The surface this nanobody covers on the Knr4/Smi1-like domain-containing protein of Phytohabitans flavus is a helical stretch flanked by loops. It is rich in acidic side chains, with hydrophobic ones exposed along the helix.

Target sequence: MSVLRPLWTEVTDWLSANAPGTLDDLRLPAGPARLREAEEEIGFSMPAELAEWWQLHDGTDTEASSLLPGYYMHGVSEMLNDWRIWRDVGLEVYLDQVQPEDSPEAGGPAYAFRPDFLPIGGDGAGNNIFVDCRPGARHACLMDYDHEAGALQPPLYASLADLLTQVSHAFRTGEPVRHRTPVVSEGRLSWDFA

Starting nanobody: QVQLQESGGGLVQAGGSLRLSCAASGTTFRLIDTGWYRQAPGKERELVAGIFFFALTVYADSVKSRFTISRDNAKNTVYLQMNSLKPEDTAVYYCAAIVSDRSPKLYWGQGTQVTVSS

All structures here are computer models, and binding effects are predicted from them rather than measured. Residues are numbered sequentially along each chain, without antibody conventions.

At the start, CDR1 and part of CDR2 meet the target's H147 and E148, while the rest of CDR2 and nearby framework lie along its V89 to Q97. CDR3 covers the target's D82, I85 and W86 and reaches the loop around its T60. Each mutant is compared with the template, meaning the best design so far. Substitutions always refer to the binder.

For Y59F+R102K, the predicted outcome against the template is a large loss. No reliable binding pose emerges. In the template, CDR3's R102 hydrogen-bonds to the backbone of the target's T60, D61 and M73 and rests on its Y72. Lysine keeps the charge but lacks arginine's flat, branched set of hydrogen-bond donors. CDR2's Y59 bonds through its backbone, which phenylalanine retains, so R102K is the likelier cause.

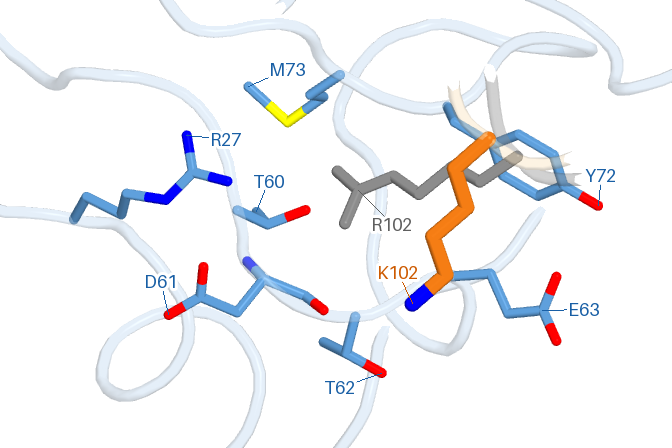
R102K, laid onto the template's pose near the target's T60, D61, Y72 and M73, with the old side chain gray, the new one orange and target residues blue. Throughout, dashed lines are the polar contacts of just the one model drawn; some don't hold up in repeat predictions, and the text doesn't count them.

When you put F54R+L56R into the binder, predicted affinity falls. These CDR2 positions originally lie against the target's E148 and Q97. Arginine might seem suited to an acidic surface, but the mutant has no dependable pose, and charge alone evidently does not ensure a fit.

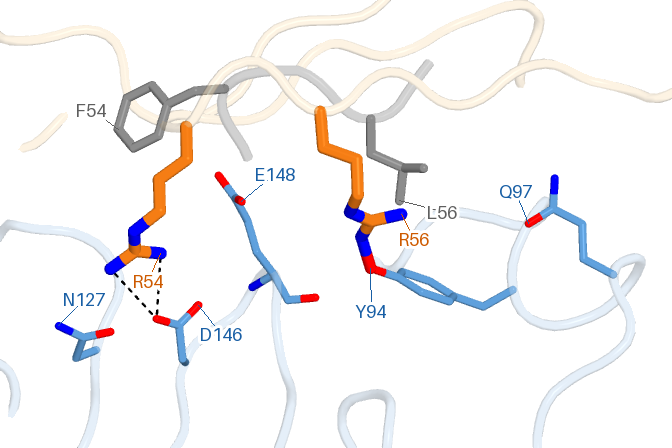
L56R and F54R near the target's Y94, Q97, D146 and E148.

Under V58M+K105S, predicted affinity holds steady. CDR2 position 58 trades contact with the target's D96 for its V93, and the binder's I32 picks up the target's W86 and G126. CDR3 position 105 only grazes the target's I85 with either side chain. The new contacts bring no clear benefit, and the template stays.

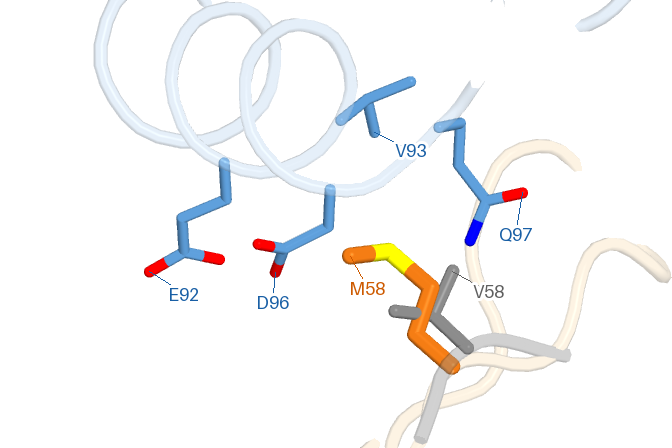
V58M among the target's E92, V93, D96 and Q97.

With D33N+L106V, the computed result is a heavy loss, and the complex cannot be modelled with confidence. CDR1's D33 hydrogen-bonds to the target's H147, whereas CDR3's L106 hardly reaches its I85. Neutralizing the aspartate may weaken that bond in this setting, though the shorter valine could also disturb CDR3.

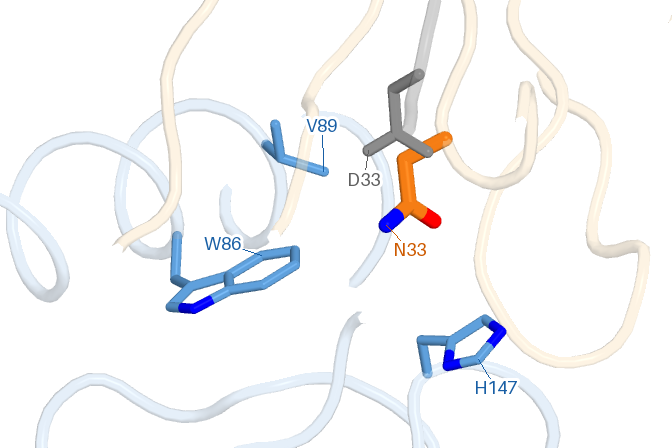
D33N beside the target's W86, V89 and H147.

Put F54S+R102N into the binder, and predicted affinity drops sharply, again without a trustworthy pose. Serine removes the ring lying on the target's E148. Asparagine is uncharged and probably too short to reach the backbone groups that the binder's R102 holds.

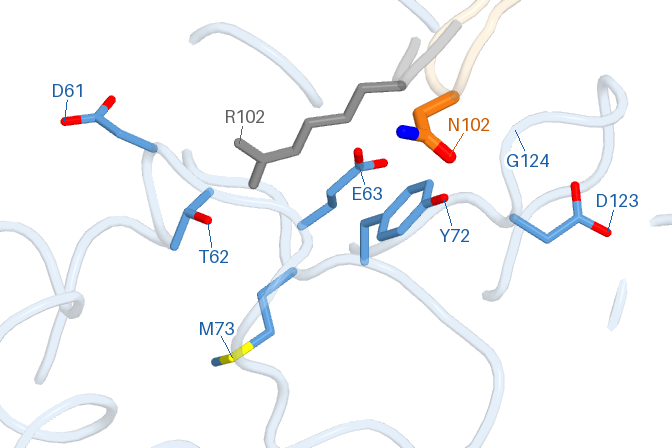
R102N, laid onto the template's pose near the target's D61, E63, Y72 and M73.

Under F54G+L56I, predicted affinity goes up. Glycine leaves only a faint touch on the target's H147 and E148, while I56 exchanges the target's Q97 for V93 and Y111, more natural partners for a hydrophobic side chain. The neighboring binder residue F53 gains the target's G90, A112 and F113, although framework Y37 loses its bond to the target's E92. Removing a ring may let CDR2 settle differently. Both substitutions enter the template.

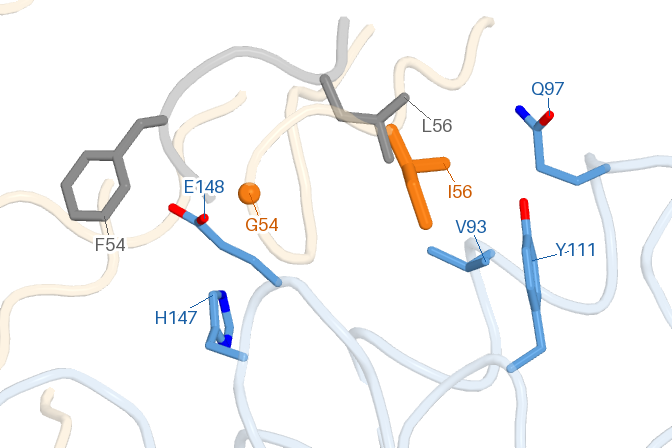
L56I and F54G with the target's V93, Y111, H147 and E148.

The modelled outcome for F53Y+V58L+S103R is a large loss, with no credible pose. The template's F53 sits in a mostly hydrophobic patch including the target's V89, V93, F113 and Y145, where a hydroxyl may be hard to accommodate. Leucine enlarges the side chain facing the target's V93 and D96, and arginine replaces a compact CDR3 serine bonded to its D82. Any of these could be responsible.

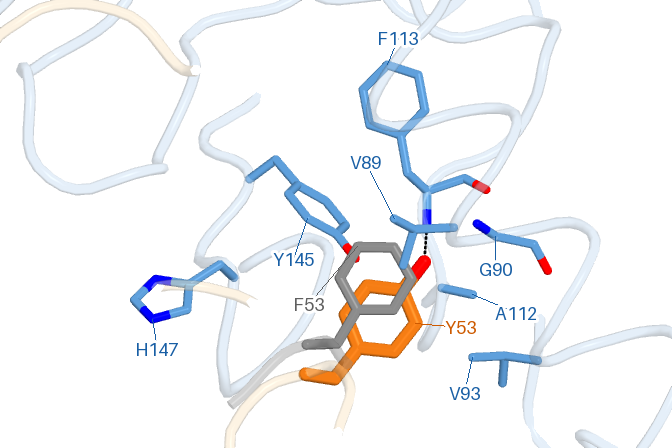
F53Y among the target's V89, V93, F113, Y145 and H147.

When you introduce S103T+P104L, predicted affinity falls steeply, and the pose becomes uncertain. In the template, CDR3's P104 lies on the target's D82, I85 and W86 and makes a backbone bond to its N81. Adding a branch at 103 while freeing the backbone at 104 may unsettle the loop in this particular template.

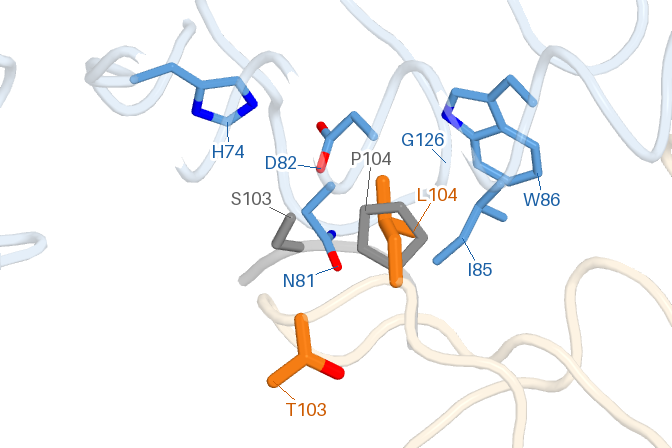
P104L and S103T, laid onto the template's pose beside the target's N81, D82, I85 and W86.

Under Y59H+R102T, computed affinity goes far down, and no convincing complex forms. The binder's Y59 now scarcely meets the target's D96, but R102 bonds to the backbone of its T60, D61 and T62, which threonine is unlikely to reach. Every arginine replacement has come with another substitution, yet the shared result points to R102 as an anchor.

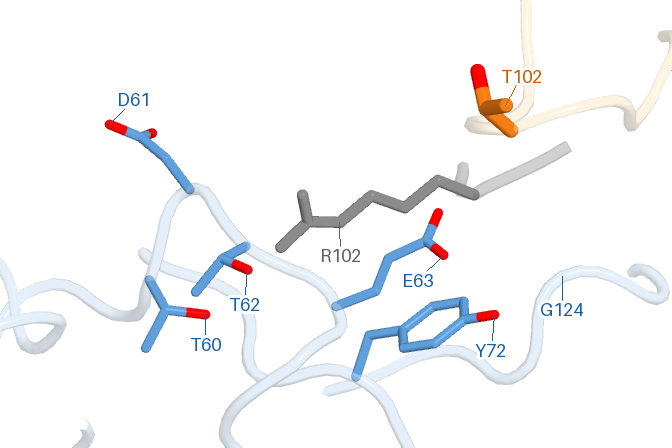
R102T, laid onto the template's pose near the target's T60, D61, T62 and Y72.

For D33I+T57E+K105P, the prediction is a severe loss without a reliable pose. Isoleucine cannot make D33's hydrogen bond to the target's H147. Glutamate brings negative charge to a CDR2 position whose backbone bonds to the target's Q97, next to its acidic D96. Proline constrains CDR3. Their effects cannot be separated.

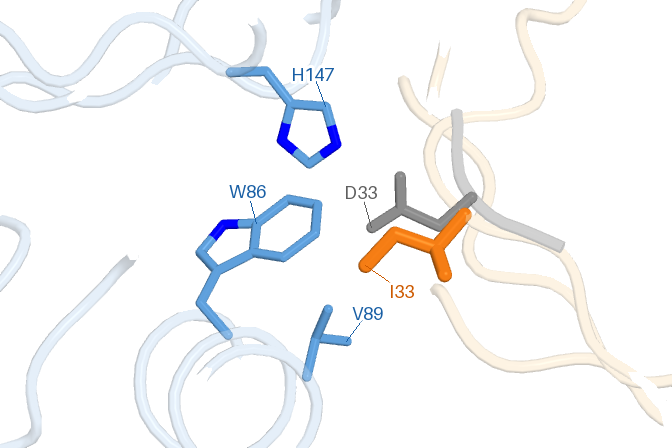
D33I, laid onto the template's pose near the target's W86, V89 and H147.

Put D33Y+F53G+P104L into the binder, and predicted affinity rises. Y33 gives up the target's H147 and lies on its V89. G53 abandons the hydrophobic patch, while the binder's G54 gains a backbone bond to the target's E148 and I56 moves onto that residue. L104 keeps proline's packing and adds a backbone bond to the target's D82, plausibly because leucine has an amide hydrogen to donate.

All three substitutions are carried forward. Neither D33 nor F53 is indispensable, then, and P104L, earlier part of a losing pair, is acceptable in this company.

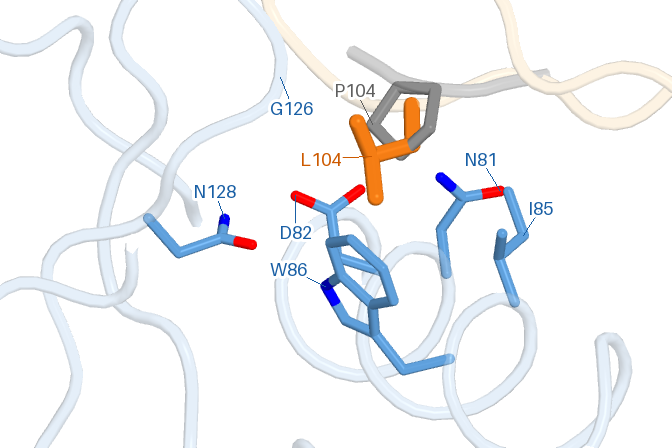
P104L against the target's N81, D82, I85 and W86.

Under G54F+L104F, predicted affinity goes down. The pose shifts, and F54 packs against the target's E148 in place of glycine's backbone bond. F104 reaches the target's G126 and N128 but loses the bond to its D82. Even a new salt bridge between the binder's R30 and the target's E148 does not compensate, suggesting that the larger rings displace a better arrangement.

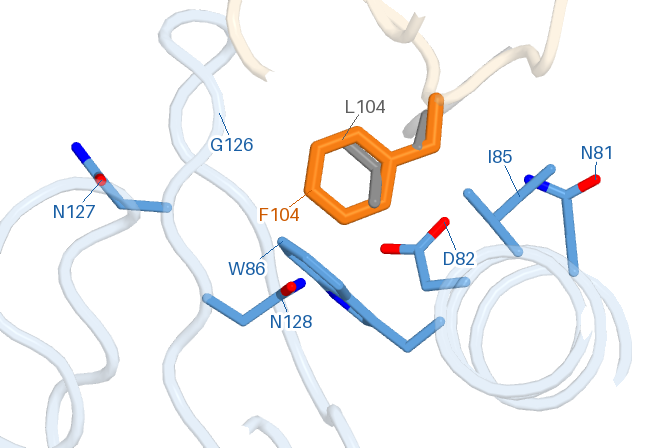
L104F with the target's D82, I85, W86, G126 and N128.

The computed outcome for Y33I+V58I is a loss. I33 leaves the target's V89 and just brushes its L91, while position 58 moves from its V93 and Q97 to Y94. The binder's Y59 gains a backbone bond to the target's Q97, but G54 and I56 both lose hold of its E148, which may explain the decline.

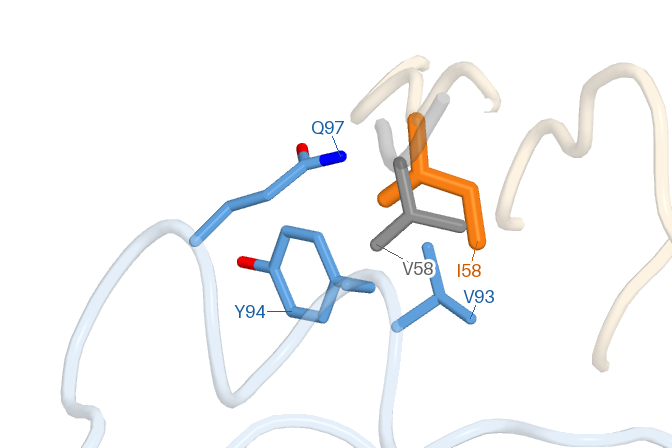
V58I near the target's V93, Y94 and Q97.

When you put S103T+K105S into the binder, predicted affinity rises. Position 103 lies on the target's E78 before and after, and 105 still only skims its I85. The differences appear elsewhere: the binder's F52 gains the target's H147, and R102 trades some hydrogen bonding to T60 and M73 for a salt bridge with E78. A subtle adjustment of CDR3 may be responsible, but neither substitution is isolated. Both join the template, although each appeared earlier in a mutant that brought no gain.

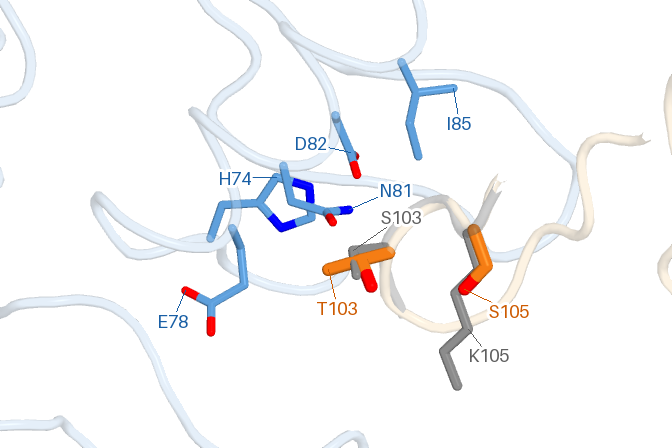
S103T and K105S near the target's E78, N81, D82 and I85.

Under F52Y+G54D, modelled affinity goes down. In CDR2, Y52 moves from the target's H147 and E148 toward its W86, L91, L95 and Y111, and hydrogen-bonds to its Y145 and the H147 backbone. However, D54 loses glycine's bond to the target's E148, and the binder's I56 loses that contact too. Repulsion between the acids is plausible, and the tyrosine's richer contacts do not rescue the pair.

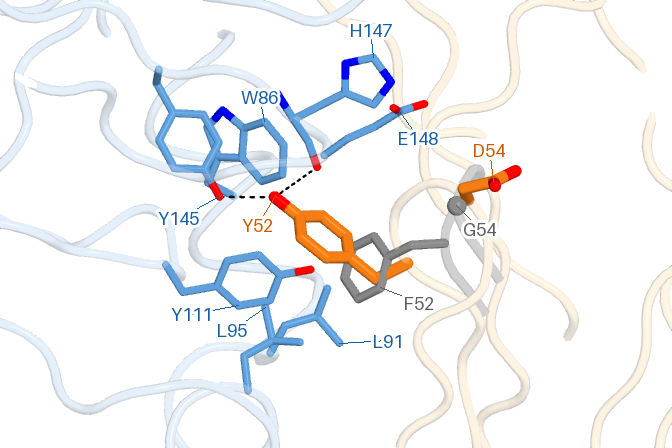
F52Y and G54D, with the template laid onto the new pose, near the target's W86, Y145, H147 and E148.

For F52M+S100W, the predicted result is a large loss. CDR3's S100 hydrogen-bonds to the backbone of the target's A125 and G126, whereas tryptophan lies along its G122 to G124 without those bonds. M52 keeps the target's H147 but swaps E148 for V93 and Y94. The binder's R102 also leaves the target's Y72, as though the added bulk had nudged CDR3.

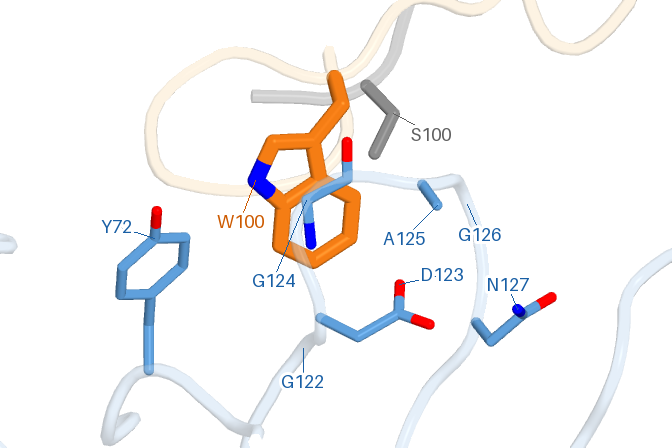
S100W beside the target's loop from G122 to N127.

Introduce I32S+S100K+L106F, and predicted affinity falls sharply. S32 keeps the target's H147 but loses G126. K100 bonds to the target's A125 backbone and H147, yet gives up the bond to G126. F106 only grazes the target's I85, where leucine now packs, and the binder's F52 loses the target's H147 and E148. Hydrogen bonds regained by the binder's R102 apparently cannot offset this looser fit.

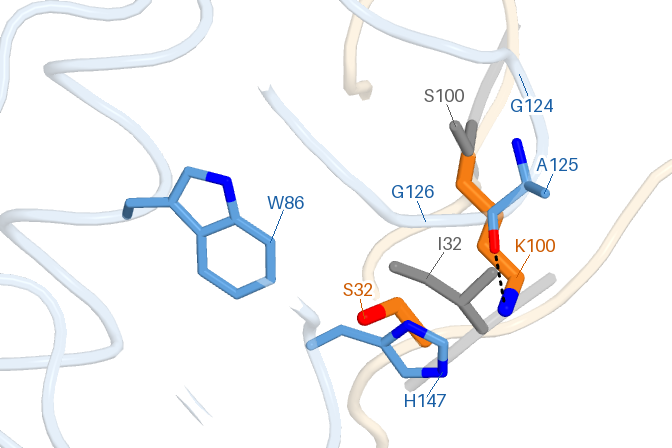
S100K and I32S near the target's W86, A125, G126 and H147.

The best design overall therefore carries D33Y+F53G+F54G+L56I+S103T+P104L+K105S. It is predicted to bind far better than the starting nanobody, and its interface is modelled with confidence.

Final nanobody: QVQLQESGGGLVQAGGSLRLSCAASGTTFRLIYTGWYRQAPGKERELVAGIFGGAITVYADSVKSRFTISRDNAKNTVYLQMNSLKPEDTAVYYCAAIVSDRTLSLYWGQGTQVTVSS

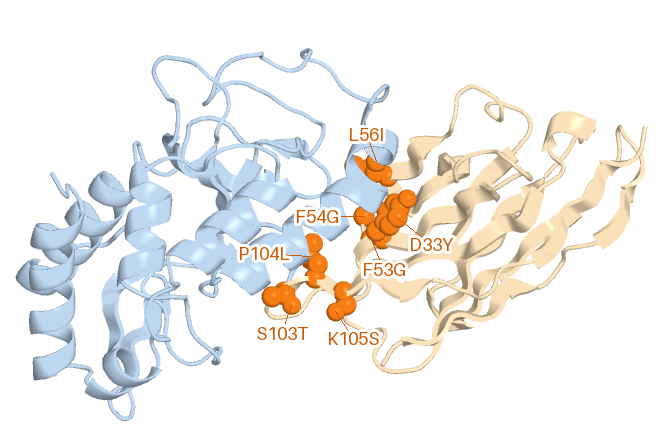
The whole final complex, with the target pale blue, the binder pale orange and side chains that differ from the start as orange spheres.

The predictions favor a binder anchored through CDR3. Position 102 suits arginine, which bonds to the target's T60 backbone, rests on its Y72 and pairs with its E78. Position 100 suits a small hydrogen-bonding side chain against the target's A125 and G126. The binder's I98, L104 and L106 provide aliphatic cover for the helical patch formed by the target's I85, W86 and V89, with the L104 backbone bonding to N81 and D82 and the neighboring T103 resting on E78.

Around the target's H147 and E148, the models favor hydrophobic I32, F52 and I56 on the binder, along with glycines at 53 and 54, the latter offering its backbone to E148. Tyrosine at 33 belongs to the favored combination, while framework Y37 covers the target's V89.

The predictions argue against replacing R102, enlarging position 100, or putting bulk or charge at 54, and extra positive charge is no shortcut on this acidic surface. Because the substitutions were made in groups, these preferences apply to combinations, and one that accompanies a loss in one template may still be useful in another.